User: How can a small helical binder cover a site where nonpolar side chains lie among charged ones and exposed loop backbone? The target is the probable 3-mercaptopyruvate sulfurtransferase Tum1 of Schizosaccharomyces pombe.

Target: MFSVGKKISFILPIKGVLQKLKDNAQKTVLLDATWYLPTDTKNGKKEYLESRLPGAQYFDIDEAKDHKNPLPHMLPPADEFASYVGKLGIDRNTNVIIYDRKGFFSSPRVFWTFKVFGHEHVFLFPNAFNAWKTEGLELETGEPRTPKPVVYEGAKLNKDLVASFDDIVKVIESPDAAGVHIVDARAHERFLGNVPESRPGLASGHIPTSINIPFTETTAAGITAPKPEEDLEKVFSSHGLTDKSVPIITSCGSGVTASVLFAALKECGFKDVRVYDESWSGYGKRANEDSSLLATGP

Starting binder: DLEKVEKYIIMAYWLFELAREYLEEGKYDEALELVNLALKYAHRAHELSKKYGHTDLAEEAKRMIEEIEKLRQEIEDAMQS

The two are predicted to dock like this:
Amino acid sequence: MFSVGKKISFILPIKGVLQKLKDNAQKTVLLDATWYLPTDTKNGKKEYLESRLPGAQYFDIDEAKDHKNPLPHMLPPADEFASYVGKLGIDRNTNVIIYDRKGFFSSPRVFWTFKVFGHEHVFLFPNAFNAWKTEGLELETGEPRTPKPVVYEGAKLNKDLVASFDDIVKVIESPDAAGVHIVDARAHERFLGNVPESRPGLASGHIPTSINIPFTETTAAGITAPKPEEDLEKVFSSHGLTDKSVPIITSCGSGVTASVLFAALKECGFKDVRVYDESWSGYGKRANEDSSLLATGP
Amino acid sequence: DLEKVEKYIIMAYWLFELAREYLEEGKYDEALELVNLALKYAHRAHELSKKYGHTDLAEEAKRMIEEIEKLRQEIEDAMQS
């Protein structure tokens, strides 16, 4: 009889977080990745400065980006990623545990960013503040720690985790050939093309051949946590996603909620998942100028 | 029970290490806050381990209290100079 190895999950309940904190052989950094839409009255950096999980550093997705690209939240160059996380005291061997105050909203984007640059010791902690307080653990207040910078070596973009516009075009032009699923995490009315996009110059609709799985179908209690794996598998199978070996490209407005789907799909064992980083912010502009790139309706 | 004791031991050690890092950075008020929290958890671990009869954990918690109190004194000394 063969012993079956335990599944390694990157989504940690609080007991898993405490176990990582117990391990003295490897440094652990908690990251607050809280981010809100620009129209929200809340500000993630401001909330972080008021209180945080003890010792947490702040990862600002609006700062750690390609500043030369006008599109929102585009991945930074590898050397700029390395410099950014090095200033947070993170080297390649650091365990990084990422949370956000909404629960499971912006932290998957940061998780994906670490994975893209080859950081393997990265984990998600959903529902962190509620879980922390339920365990009788205190938050940190006052001025946060400023860690000594370290050198982050070997950051290199993993093309297997990122889809480009050209990758999307190849799927559209040969939909039979690859069996690639393009999955749109946006709200259903935006997918259908029934409402205008908030940013000017973007077409209303979706990428031809894509299917819509609004990211909220993969979360529980609003956006507090991902659904359990068994329920996630039901969500994906109800949309025709049953073969774990078929390539998937996730998309959304700007790459944040597409990363929620990325994390949910990887948790369910889908082997080949990429995020289309431009998402609708880039694609919708092209589709506004070229109707062959646009689909509307179901 | 045993999980409650172990949880507080883990947190006491983690916060002790953080307080030391804050002290090294000269952030004395923050270091004091963290070391006092570490001490709170170490005392909880000590009290619970004695209550449940976990002698080895009680002795570990006692040693942690002593080390944490030393760090608190270092922080307090730094604040006075």

Model: It has to bury the nonpolar surface while offering partners to polar groups that lose their water. This binder approaches with its first two helices. All structures and binding changes here are a model's predictions, not measurements.

User: What does M11→F/W14→D/E30→K/Y41→F do to the binder?

Model: On helix 1, M11 touches target L18, W132 and L137, and W14 touches target L21. On helix 2, E30 meets target E143, while Y41 rests on target L137 and hydrogen-bonds to the E138 backbone. Predicted binding is reduced. The pose shifts, and none of the new residues holds a steady contact. Lost nonpolar burial may contribute, but no single swap can be blamed.

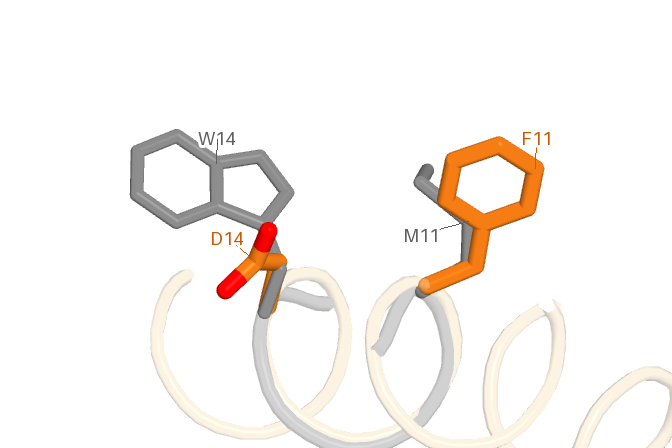
M11→F/W14→D, with the old binder overlaid on the new pose and no target residue near enough to draw; close-ups show old side chains gray, new ones orange and target residues blue. Dashes in these pictures mark polar contacts in a single prediction; the discussion ignores those that don't recur across predictions.

User: And K7→R/M11→V/Y13→N/Y22→H, again from the start?

Model: K7 forms a salt bridge with target E135, M11 sits in its nonpolar patch, Y13 touches target N24, and Y22 hydrogen-bonds to target E140 while lying against P144 and R145. This mutant is a predicted loss. It cannot be placed reliably on the target, so no contacts explain why.

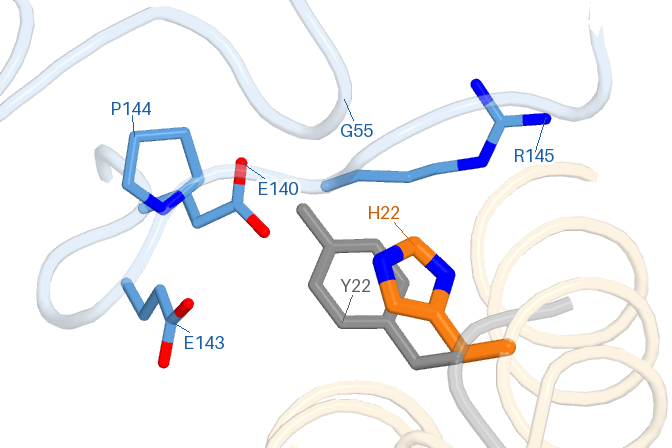
Y22→H with target G55, E140, E143, P144 and R145.

User: What about E3→T/K4→E/E30→R/E33→Q?

Model: E3 pairs with target K15, K4 has no steady partner, E30 bonds to the backbone of target E143 near its negative charge, and E33 hydrogen-bonds to target T141. Predicted binding is improved, making this the running best. R30 lies against target G142, Q33 only grazes target T141, and T3 and E4 hold no lasting contact. Binder K7 and I10 also reach target L18. Relief of charge repulsion is a plausible reason, though no swap is isolated.

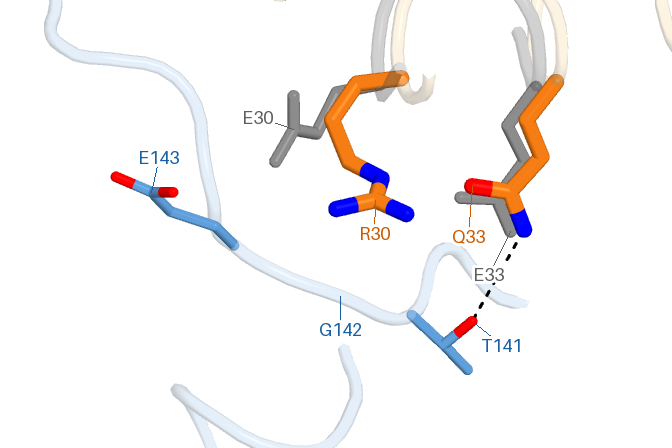
E30→R/E33→Q with target T141, G142 and E143.

User: How does E6→Y fare on that background?

Model: E6, on helix 1, only brushes target K22. The swap is predicted to diminish binding greatly. The tyrosine finds no steady partner, and binder Y22 loses a hydrogen bond to the target E143 backbone. Attraction to the lysine may matter, but the contacts hardly explain so large a loss.

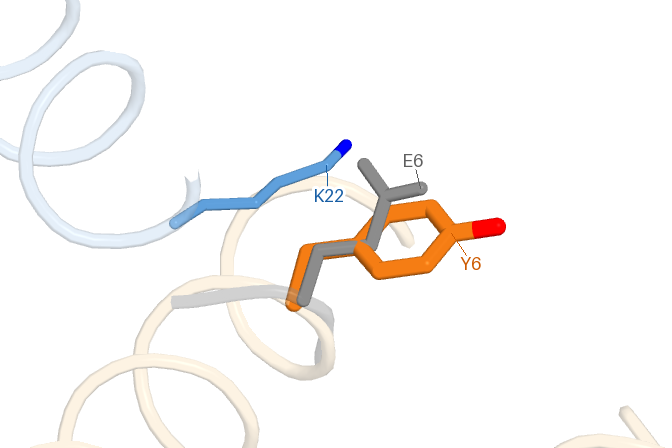
E6→Y with target K22.

User: And L18→F?

Model: Binder L18, on helix 1, lies against target P54, G55 and R145. Predicted binding is essentially unchanged, so leucine stays. The ring keeps the latter two contacts, while binder W14 gains target L30, perhaps an even trade.

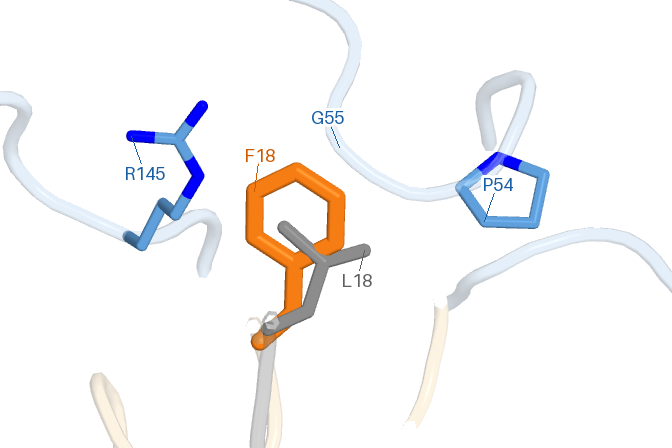
L18→F with target P54, G55 and R145.

User: What happens with L37→I?

Model: L37, on helix 2, leans on target E138. The swap is predicted to be neutral and is not kept. Isoleucine makes the same contact, with gains and losses elsewhere, suggesting that either branched shape fits.

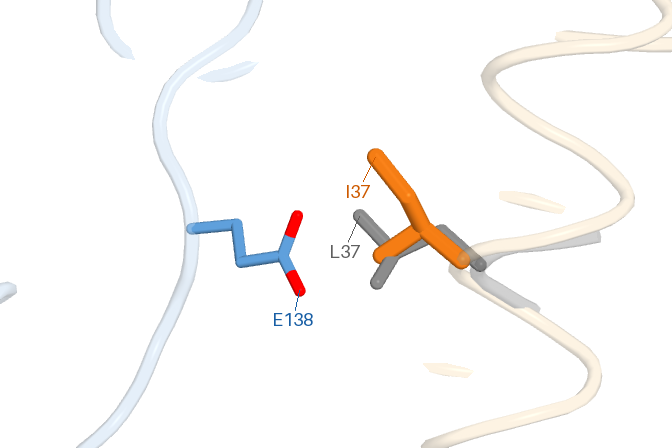
L37→I with target E138.

User: What about Y41→R?

Model: Y41 covers target L137 and bonds to the E138 backbone. Arginine is expected to hurt. It forms a salt bridge with target E138 and bonds to the G136 backbone, but leaves L137, and binder K7 loses its bond to the target E135 backbone. The new charge pair apparently cannot replace the ring's fit.

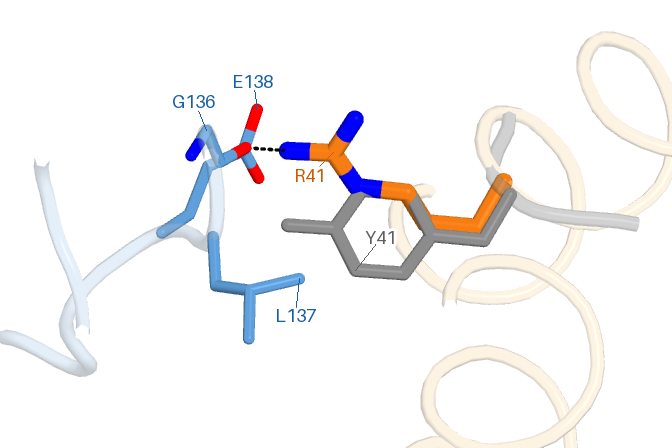
Y41→R with target G136, L137 and E138.

User: And E17→D?

Model: E17, on helix 1, has no steady contact with the target. Shortening it is predicted to boost binding, and this becomes the running best. Aspartate has no stable partner either, so the contacts leave the gain unexplained.

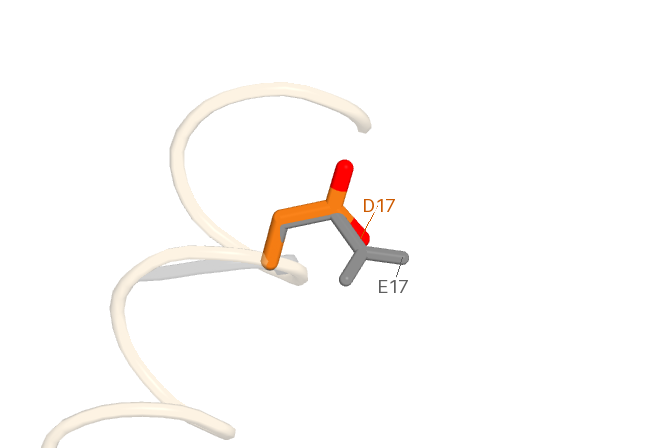
E17→D, with no target residue near enough to draw.

User: How does Y13→E/D17→E compare?

Model: Neither helix 1 residue consistently touches the target in the running best. Predicted binding is probably reduced. E13 just skims target N24, and E17 stays free. Undoing the previous swap could account for this without any effect from position 13.

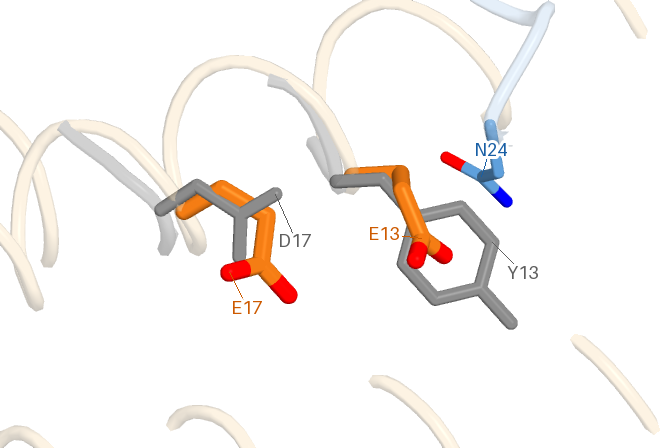
Y13→E/D17→E with target N24.

User: What does D17→E/Y41→W do?

Model: D17 has no partner, while Y41 holds target L137 and the E138 backbone. The predicted loss is large, and no trustworthy pose emerges. The bulkier indole may not fit where tyrosine does, though the swap at 17 may share the blame.

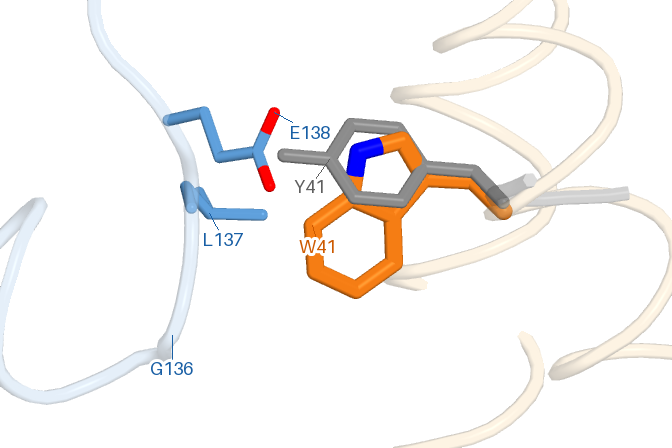
Y41→W with target G136, L137 and E138.

User: And L15→F/D17→E?

Model: L15, on helix 1, touches target P54, and D17 is free. Predicted binding stays about the same, so the running best stands. F15 still meets target P54, while binder M11 loses target L18 and binder L37 loses target E138. The ring seems tolerated, and might even offset a cost at 17.

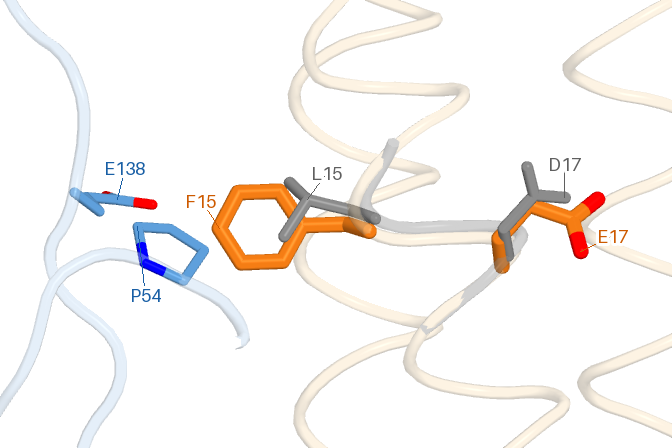
L15→F/D17→E with target P54 and E138.

User: What about D17→E/Y41→F?

Model: Again D17 is free, and Y41 engages target L137 and the E138 backbone. The pair is predicted to be deleterious, with some doubt. The binder sits differently, and neither new residue has a steady contact. The missing hydroxyl may help fix the pose, but this mutant does not isolate it.

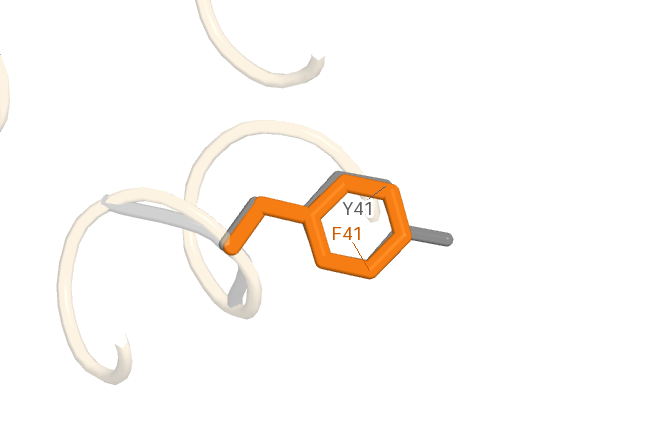
Y41→F, with the old binder overlaid on the new pose and no target residue near enough to draw.

User: How does D17→L/L34→M/M64→L fare?

Model: L34, on helix 2, touches target E140, while D17 and helix 3's M64 have no steady target partner. This is a predicted gain and the new running best. L17 reaches target A25 and Q26, M34 stays on target E140, and L64 remains out of contact. Binder Y13 and W14 also meet target A25, and binder E6 forms a salt bridge with target K22. Leucine plausibly extends the nonpolar face of helix 1, though the credit belongs to the set.

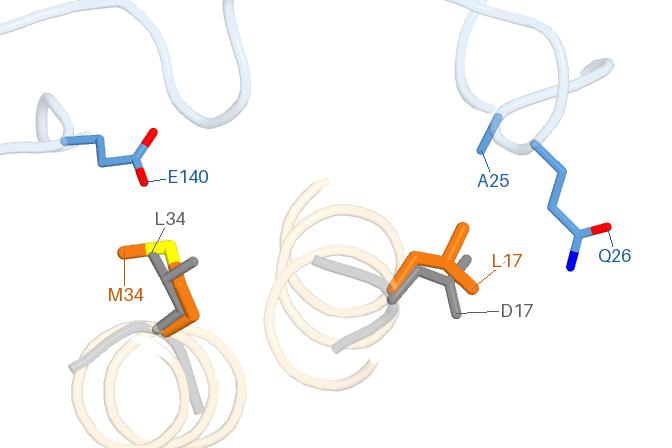
D17→L/L34→M with target A25, Q26 and E140.

User: And L17→Q/M34→L/L64→M?

Model: L17 lies against target A25 and Q26, M34 meets target E140, and L64 is free. Predicted binding is reduced. Q17 and M64 have no steady partner, while L34 keeps target E140. The contacts just gained by binder E6, Y13 and W14 disappear, although binder W14 and L18 pick up target T28 and R145, respectively. This fits a role for leucine at 17 without separating it from the other swaps.

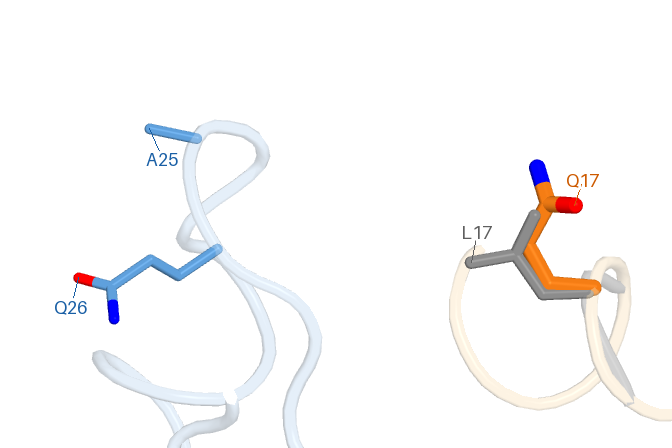
L17→Q with target A25 and Q26.

User: Which design is best overall, and what does this target want?

Model: The best carries E3→T/K4→E/E17→L/E30→R/E33→Q/L34→M/M64→L. Its predicted binding is greatly improved over the start, and its interface is modelled with confidence.

Final binder: DLTEVEKYIIMAYWLFLLAREYLEEGKYDRALQMVNLALKYAHRAHELSKKYGHTDLAEEAKRLIEEIEKLRQEIEDAMQS

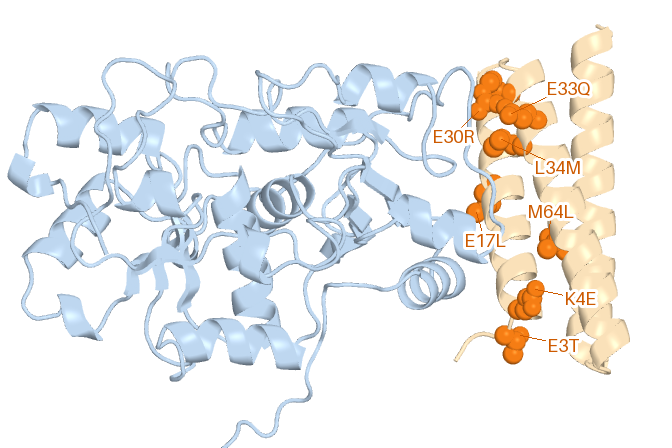
The final complex, with the target pale blue, the binder pale orange and side chains that differ from the start as orange spheres.

The predictions favor a nonpolar face on helix 1. Binder I10, M11 and W14 cover the patch around target L18, L21, W132 and L137, binder L15 and L18 meet target P54, and binder L17 reaches target A25. Phenylalanine appears tolerated at 15 or 18, as does isoleucine at 37, with no clear benefit.

They also favor keeping tyrosines at binder 22 and 41, where each combines ring contact with hydrogen bonding to the target backbone. Around these, charges are complementary: binder E6, K7, E21, K27 and K40 pair with target K22, E135, R145, E143 and E138, respectively. In the final model, binder R30 also pairs with target E140, despite lying near target R52.

The predictions argue against tyrosine at 6 and arginine at 41. Less directly, since these swaps come in groups, they discourage other rings at 41, an acid at 30 beside target E143, and disturbing binder M11, W14 or Y22.